The target was an RRM domain-containing protein of the marsupial L1 transposable element, possibly a single domain of it: MKENLQRNSDQKEKDDQKAKDEIQSLRTRVKQLESSDLTRQQDIIKQNKKNEKIEENVKHLIHKTEDLGNRSRRDNLRIIGLPEDHDKRKSLDIILEEIIQENCPEILEQEGKVEIERIHRSPPVFNPQLTTPRNVIAKFKNNQIKEQVLQAAKKKPFRYHGNMVRITQDLSASTLKDQKAWNMIFRKARELGLQPRIKYPSKLTIFLQGKVWSFKTTEEFQAFINKRPDLNRKFEVQPQNSRESSKGN

The starting design was a 68-residue minibinder: MLNLSDEEMKLYYKFAYEILYKSTGGGYPKPKSMTLEDFLNSDFNFLDLTEEEFEEIEKLMKEKKAKQ

Predicted structure:
Amino acid sequence: MKENLQRNSDQKEKDDQKAKDEIQSLRTRVKQLESSDLTRQQDIIKQNKKNEKIEENVKHLIHKTEDLGNRSRRDNLRIIGLPEDHDKRKSLDIILEEIIQENCPEILEQEGKVEIERIHRSPPVFNPQLTTPRNVIAKFKNNQIKEQVLQAAKKKPFRYHGNMVRITQDLSASTLKDQKAWNMIFRKARELGLQPRIKYPSKLTIFLQGKVWSFKTTEEFQAFINKRPDLNRKFEVQPQNSRESSKGN
Amino acid sequence: MLNLSDEEMKLYYKFAYEILYKSTGGGYPKPKSMTLEDFLNSDFNFLDLTEEEFEEIEKLMKEKKAKQ
């Protein structure tokens, strides 16, 4: 009787000690997991900082690439609507000089000759499936002469041998998109008599209160008109943020 | 936009496209459709218009409003 009670008490002490050892083993493992988790959290923070730097570098490279593209096109004009068969018989250099002679001969009278660094159809491969003539890209050696031709073409349509041609600034796809973002603001500014101008590559200027105001982005313009309640009501340009979802939080 | 209806913007783009397309004998590619979205996605830029052409479109827009 007494020996059985003592064996039962001894067995309970062994079971209690085993439970204590298991608890301590679990505590050690929890500490190890907490330490590993802390290391993982530190690695996440380090990766986030690295990602932020990468994003900053990508943003800088995109801006620099766009700037280089704009500088490389600064001296180019685009000729739209020249029939494809015209440059089978004449070089494009001769055709451009004839266009200038027909539409703004005073430039040739003052300068004698318009020097062209290169001129070509774009794209270089003709696609007979297209119904529109390919644009002609002309790089001028002298930007001031290029600007004179462009300004003459902005006053009235140019003609070449009875056909109308349009001469515009050569734009990259990204600059075209940036300029098109101004379209409705530009229209409204014209209606309000603000004398809007789009400056290469994509800057809006307006004349207001005796001053010329310049804006590089539509966001800058929105901030400007937000400070002027009467003007803001006339413009009311809706931002594209109405579809912004939650940030996944 | 409160000051710009989609219909008014579409009409303005339609006038501008017709002038640019006709004046170059089809030198501008046609948009996929005559919707506002397709005008905005095309290579078409109404900033290519001359001052005289802007004034003509503005006159046409006023005439359209006066008939309503």
């Amino acid at each position: 009787m007494k020996e059985n009670l003592q064996r039962n008490s001894d067995q309970k002490e062994k079971d209690d000690q085993k439970a204590k050892d298991e608890i301590q083993s679990l505590r050690t493992r929890v500490k190890q997991l907490e330490s590993s988790d802390l290391t993982r959290q530190q690695d996440i923070i380090k990766q986030n900082k690295k990602n932020e730097k990468i994003e900053e570098n990508v943003k800088h490279l995109i801006h620099k690439t766009e700037d280089l593209g704009n500088r490389s096109r600064r001296d180019n004009l685009r000729i739209i609507g020249l029939p494809e068969d015209h440059d089978k018989r004449k070089s494009l250099d001769i055709i451009l000089e004839e266009i200038i002679q027909e539409n703004c001969p005073e430039i040739l009278e003052q300068e004698g000759k318009v020097e062209i660094e290169r001129i070509h159809r774009s794209p270089p491969v003709f696609n007979p499936q297209l119904t529109t003539p390919r644009n002609v890209i002309a790089k001028f050696k002298n930007n001031q002469i290029k600007e004179q031709v462009l300004q003459a073409a902005k006053k009235k349509p140019f003609r070449y041998h009875g056909n109308m041609v349009r001469i515009t600034q050569d734009l990259s796809a990204s600059t075209l998109k940036d300029q098109k973002a101004w379209n409705m603001i530009f229209r409204k500014a014209r209606e309000l008599g603000l004398q809007p101008r789009i400056k290469y590559p994509s800057k809006l200027t307006i004349f207001l209160q005796g001053k010329v105001w310049s804006f590089k982005t539509t966001e800058e313009f929105q901030a400007f008109i937000n400070k002027r309640p009467d003007l803001n009501r006339k413009f009311e340009v809706q931002p594209q943020n109405s579809r912004e979802s939650s940030k996944g939080n | 936009m409160l000051n710009l209806s989609d219909e008014e913007m579409k009409l303005y783009y339609k006038f501008a496209y017709e002038i640019l397309y006709k004046s170059t004998g089809g030198g501008y590619p046609k948009p996929k459709s005559m919707t506002l979205e397709d005008f905005l996605n095309s290579d078409f830029n109404f900033l290519d218009l001359t001052e005289e052409e802007f004034e003509e479109i503005e006159k046409l827009m006023k005439e359209k409003k006066a008939k309503q």

The site centred on a target helix bearing Lys180, Asn183, Met184, Phe186, Arg187 and Arg190. The binder's first helix lay against Met184 and Arg187, its third helix met Phe186 and Arg190, and the loop before that third helix reached from Lys180 to Arg166 on a target strand. All structures and outcomes here were computed, and none was confirmed by experiment. Each trial was compared with the baseline, the best design up to that point.

## Trial 1: Positions 12 and 45

With glutamate in place of Tyr12 and phenylalanine in place of Asn45, the modelled complex seemed far more loosely bound. In the baseline, Tyr12 rested on the target's Arg187, and Asn45 on its Leu176 and Lys180. The variant could not be placed reliably, so its contacts offered no explanation. Losing an aromatic surface or crowding the loop could each have contributed. Neither mutation was kept.

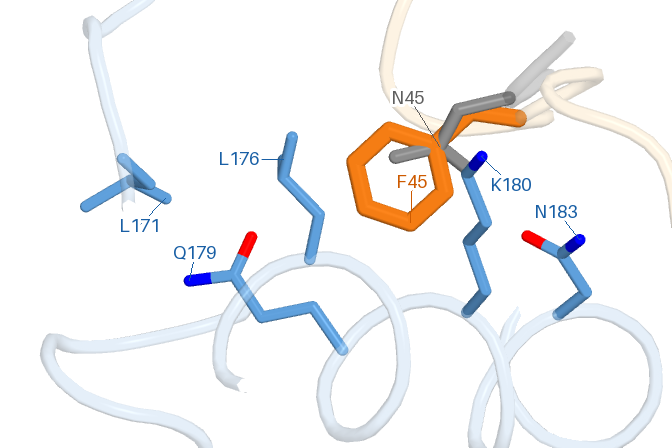
Phenylalanine (orange) in place of Asn45 (gray), with target residues including Leu176, Lys180 and Asn183 in blue. Each close-up shows one of several predicted models, with close polar atoms joined by dashes; a bond that most other predictions lack is treated as absent in the text.

## Trial 2: Positions 4 and 20

When the binder took on phenylalanine in place of Leu4 and alanine in place of Leu20, its predicted engagement with the target was enhanced. Leu4 had touched the target's Met184, whereas Phe4 reached Ile185 as well, plausibly covering more nonpolar surface. Ala20 gave up most of leucine's contact with target Arg166.

Elsewhere in the binder, Leu2 met target Phe221, Tyr28 gained a hydrogen bond to Arg166, and Thr24 left target Ile80. The credit could not be divided, and both mutations entered the baseline.

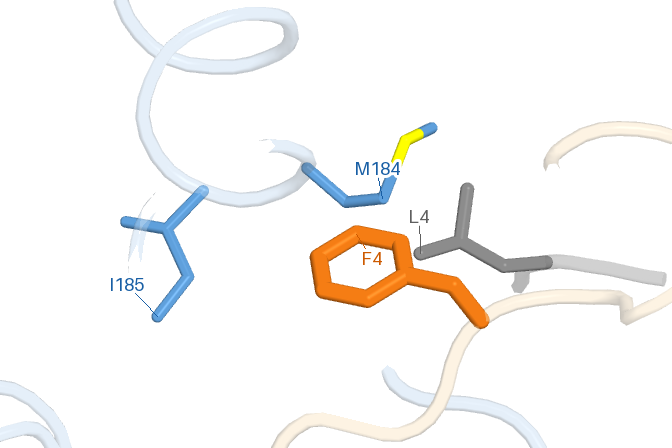
Phenylalanine in place of Leu4 beside target Met184 and Ile185, with the old binder laid onto the new pose.

## Trial 3: Positions 4 and 45

The variant with tyrosine in place of Phe4 and glutamine in place of Asn45 was predicted to bind far worse. Tyr4 stayed on the target's Met184 and hydrogen-bonded to its backbone, but exchanged Ile185 for Val237. Gln45 retained target Leu176 while losing Lys180 and a hydrogen bond to Gln179, which suggested that the longer amide fitted poorly. The binder's Phe46 also left Met184. The baseline stood.

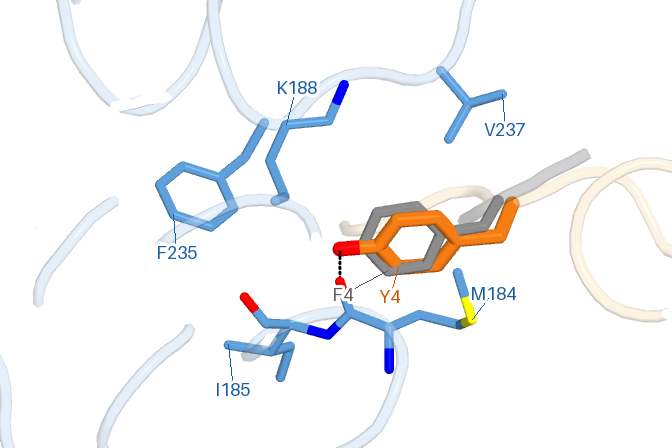
Tyrosine in place of Phe4, with target Met184, Ile185 and Val237.

## Trial 4: Positions 46 and 57

With tyrosine in place of Phe46 and valine in place of Ile57, the modelled complex seemed about as tightly bound. Phe46 had lain against the target's Asn183 and Met184. Tyr46 kept Asn183 and hydrogen-bonded to its backbone but lost Met184, perhaps an even trade. Neither residue at position 57 touched the target consistently. The pair was not carried forward.

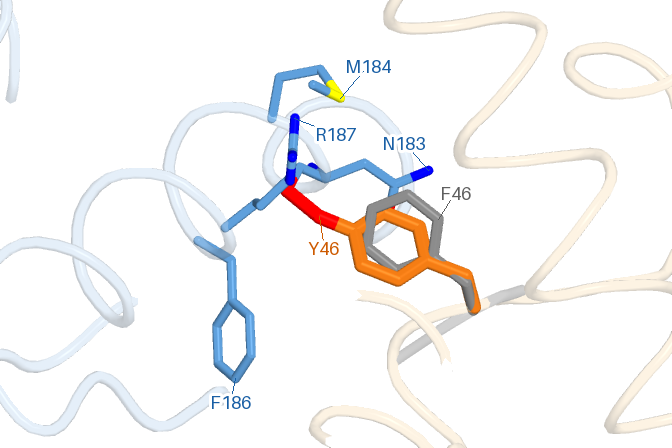
Tyrosine in place of Phe46, with target Asn183, Met184, Phe186 and Arg187.

## Trial 5: Position 51

Given aspartate in place of Glu51, the binder's engagement was expected to be preserved. Both residues made the same hydrogen bond from their backbone to that of target Lys154. Such a bond uses no side-chain atoms, which probably explained why a shorter acid was tolerated. The baseline kept glutamate.

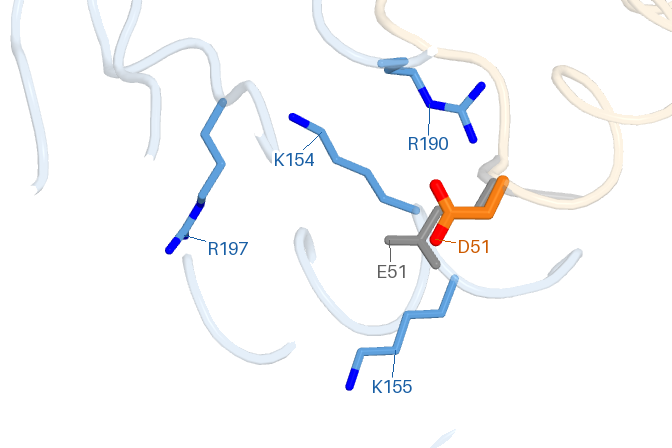
Aspartate in place of Glu51, with target Lys154, Lys155 and Arg190.

## Trial 6: Positions 3 and 46

The variant with aspartate in place of Asn3 and methionine in place of Phe46 was predicted to bind about as well. Asn3 had only grazed the target's Val237 and Gln238, while Asp3 hydrogen-bonded to Gln238. Met46 reproduced the ring's contacts with target Asn183 and Met184, suggesting that this position did not need to be aromatic. Neither mutation was adopted.

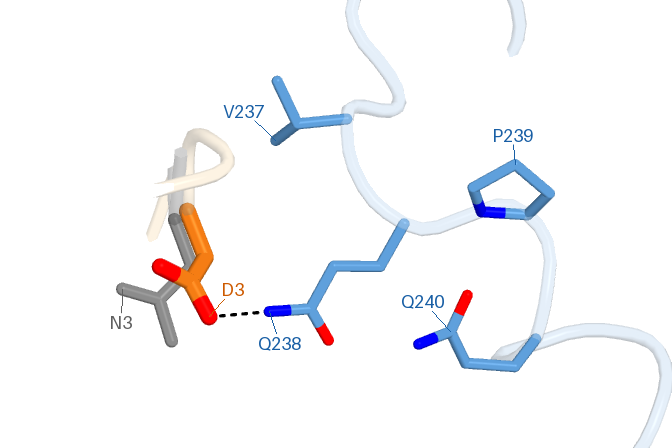
Aspartate in place of Asn3, with target Val237, Gln238, Pro239 and Gln240.

## Trial 7: Position 6

With asparagine in place of Asp6, the computed complex seemed about as tightly bound. Neither side chain had a lasting contact with the target, so the negative charge here probably mattered little to the interface. Asp6 remained.

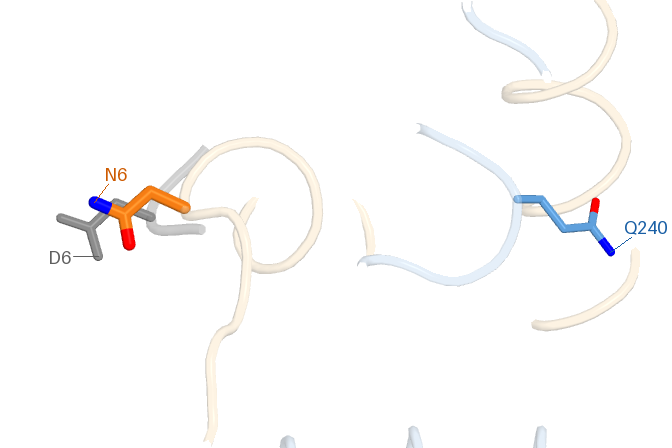
Asparagine in place of Asp6, with target Gln240.

## Trial 8: Position 49

When the binder took on isoleucine in place of Leu49, its predicted engagement was severely impaired. Leu49 had only brushed the target's Lys154 and Arg166, and the variant had no dependable bound arrangement, so contacts did not explain the loss. Isoleucine branches closer to the backbone than leucine and may have distorted the binder's interface loop. Leucine was retained.

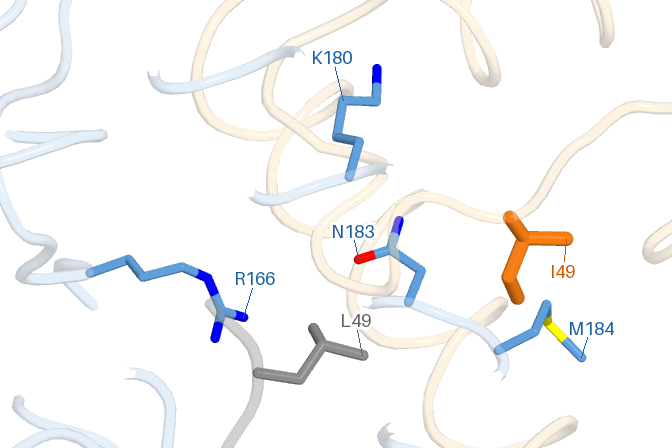
Isoleucine in place of Leu49, laid onto the baseline's pose, with target Arg166, Lys180, Asn183 and Met184.

## Trial 9: Positions 2 and 28

The variant with methionine in place of Leu2 and valine in place of Tyr28 was predicted to bind better. Leu2 had occupied a hydrophobic patch formed by the target's Ile185, Phe221, Ile225 and Phe235, with a backbone hydrogen bond to Gln222. Met2 kept all of this and also lay against Gln222, as might suit a longer, more flexible side chain. Beside it, the binder's Met1 met Gln222, and Asn3 formed a hydrogen bond between its backbone and that of Phe235.

Val28 lost tyrosine's contacts with target Ile80 and Arg166, including the hydrogen bond. The contacts thus pointed to the binder's N-terminus as the source of the gain, though neither mutation was tested alone. Both joined the baseline.

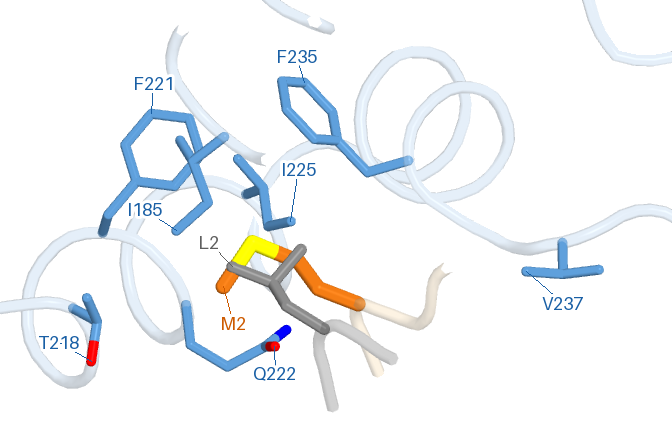
Methionine in place of Leu2, with target Ile185, Phe221, Gln222, Ile225 and Phe235.

## Trial 10: Positions 4 and 58

With leucine in place of Phe4 and tryptophan in place of Glu58, the modelled complex seemed far more loosely bound. Phe4 had covered the target's Met184 and Ile185, and Glu58 had formed a salt bridge with its Arg190. No trustworthy placement emerged for the variant. Leucine offers less surface and tryptophan has no charge to pair with arginine, so either mutation could have hurt. Both were dropped.

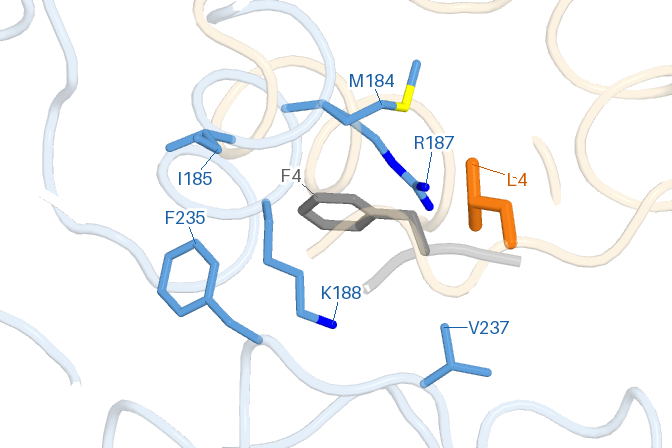
Leucine in place of Phe4, laid onto the baseline's pose, with target Met184, Ile185 and Phe235.

## Trial 11: Position 23

Given tyrosine in place of Ser23, the binder's engagement was expected to be preserved. Serine had scarcely reached the target's Met164 and Arg166, whereas the ring settled against its Pro157 and Met164. Other contacts shifted, and the binder lost hydrogen bonds from Tyr13 to target Asn183 and from the Phe39 backbone to target Lys180. Gains and losses may have cancelled, and Ser23 stayed.

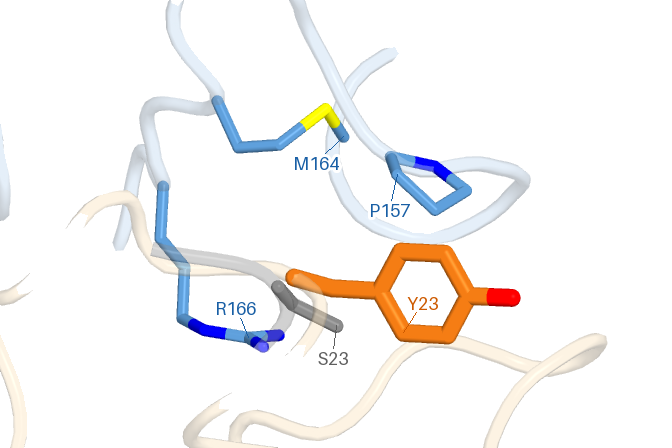
Tyrosine in place of Ser23, with target Pro157, Met164 and Arg166.

## Trial 12: Positions 4 and 65

The variant with tyrosine in place of Phe4 and isoleucine in place of Lys65 was predicted to bind worse. Ile65 removed a positive charge near the target's Arg187, ordinarily a helpful change, and only skimmed its Gln240. Tyr4 again traded target Ile185 for Val237, while the binder's Met1 and Asn3 lost their contacts with target Gln222 and Phe235. Together with trial 3, this suggested that a hydroxyl disturbed the ring's nonpolar seat, although a second mutation was present each time. The baseline was unchanged.

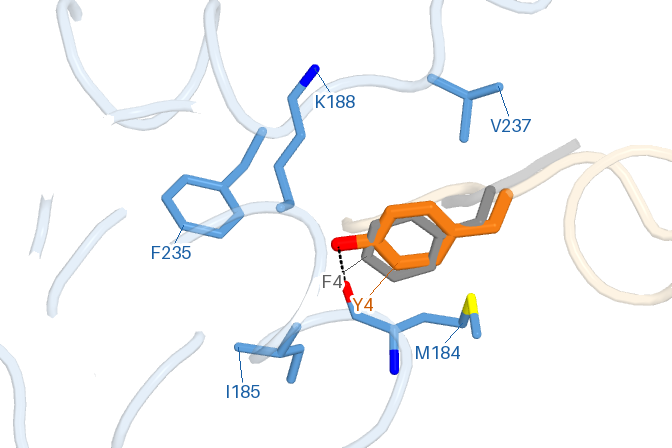
Tyrosine in place of Phe4, with target Met184, Ile185, Phe235 and Val237.

## Trial 13: Position 13

With aspartate in place of Tyr13, the computed complex seemed more loosely bound. Tyr13 had hydrogen-bonded to the target's Asn183 and leaned on its Met184. Asp13 instead formed a salt bridge with target Arg187, and the binder shifted. Its Glu8 lost both packing and a salt bridge with that arginine, and its Phe4 slipped off target Ile185. The new charge pair apparently came at the expense of an existing one. Tyr13 was kept.

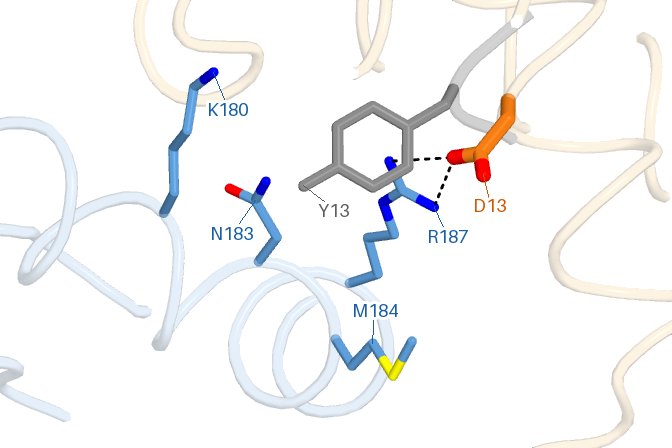
Aspartate in place of Tyr13, with target Asn183, Met184 and Arg187.

## Trial 14: Position 46

When the binder took on proline in place of Phe46, its predicted engagement was enhanced. Phenylalanine had touched the target's Asn183, Met184 and Arg187, while proline touched only Asn183. However, the binder's Asn45 gained a hydrogen bond to Asn183, and its Glu8 and Tyr12 closed onto Met184 as Tyr13 withdrew. The backbone bond between binder Asn3 and target Phe235 was lost.

Proline restricts backbone rotation and may have held the loop in a shape suited to the target, a constraint that tyrosine and methionine could not supply. Pro46 entered the baseline.

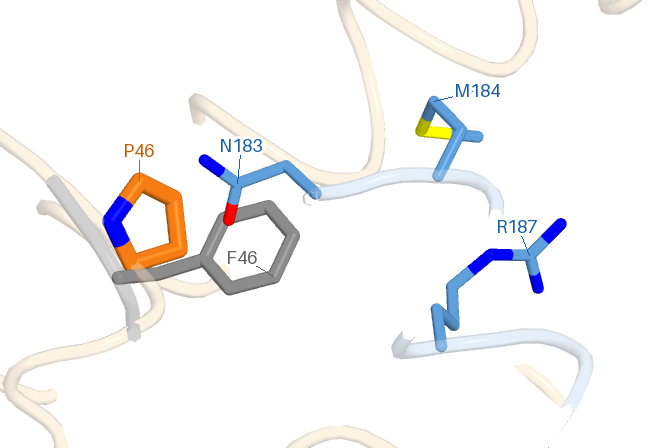
Proline in place of Phe46, with target Asn183, Met184 and Arg187.

## Trial 15: Positions 2 and 55

The variant with threonine in place of Met2 and tyrosine in place of Glu55 was predicted to bind far worse. Met2 had spanned the hydrophobic patch around target Phe221, whereas Glu55 had made only glancing contact with target Arg190. The variant's position was too uncertain to read contacts from. A short, polar threonine seemed a poor match for that patch, but a cost from Tyr55 could not be excluded. Neither mutation was kept.

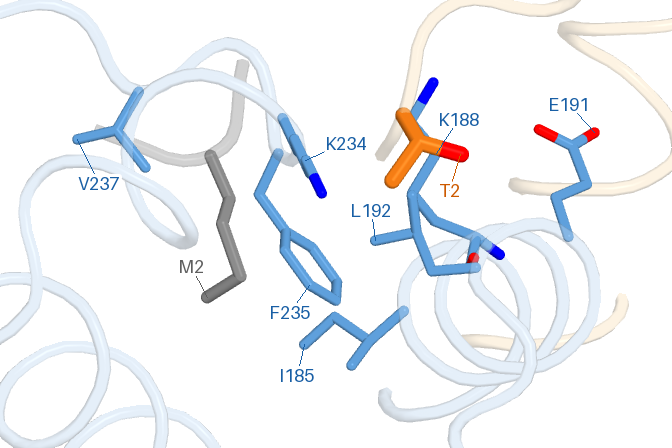
Threonine in place of Met2, laid onto the baseline's pose, with target Ile185, Lys188, Phe235 and Val237.

## What the predictions favored

The best design overall came from trial 14: MMNFSDEEMKLYYKFAYEIAYKSTGGGVPKPKSMTLEDFLNSDFNPLDLTEEEFEEIEKLMKEKKAKQ

It differed from the start by Met2, Phe4, Ala20, Val28 and Pro46, and was predicted to bind far better.

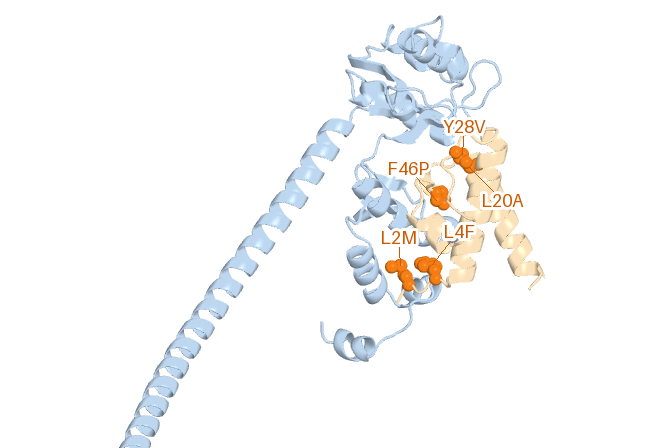
The whole final complex, with the target in pale blue, the binder in pale orange and the side chains that differ from the start as orange spheres.

The predictions favored large nonpolar side chains near the binder's N-terminus: methionine at position 2 against the target's Ile185, Phe221, Ile225 and Phe235, and phenylalanine at position 4 across its Met184 and Ile185. Each arrived with a partner mutation, so these preferences remained inferences. The clearest isolated gain was proline at position 46. Around it, the best design kept Asn45 bonded to target Asn183, Leu47 against target Phe186 and Ile198, and backbone hydrogen bonds to target Lys180.

The target's arginines were met by acids and aromatic rings from the binder, with Glu8 and Tyr12 at Arg187, Glu58 and Phe54 at Arg190, and Glu53 at Arg166. Binder positions 3, 6, 23, 51 and 57 tolerated the mutations tried. The predictions argued against isoleucine at position 49 and aspartate at position 13. Less certainly, because the mutations came in pairs, they also disfavored a small polar residue at 2, tyrosine or leucine at 4, a larger residue at 45, and giving up Tyr12 or Glu58.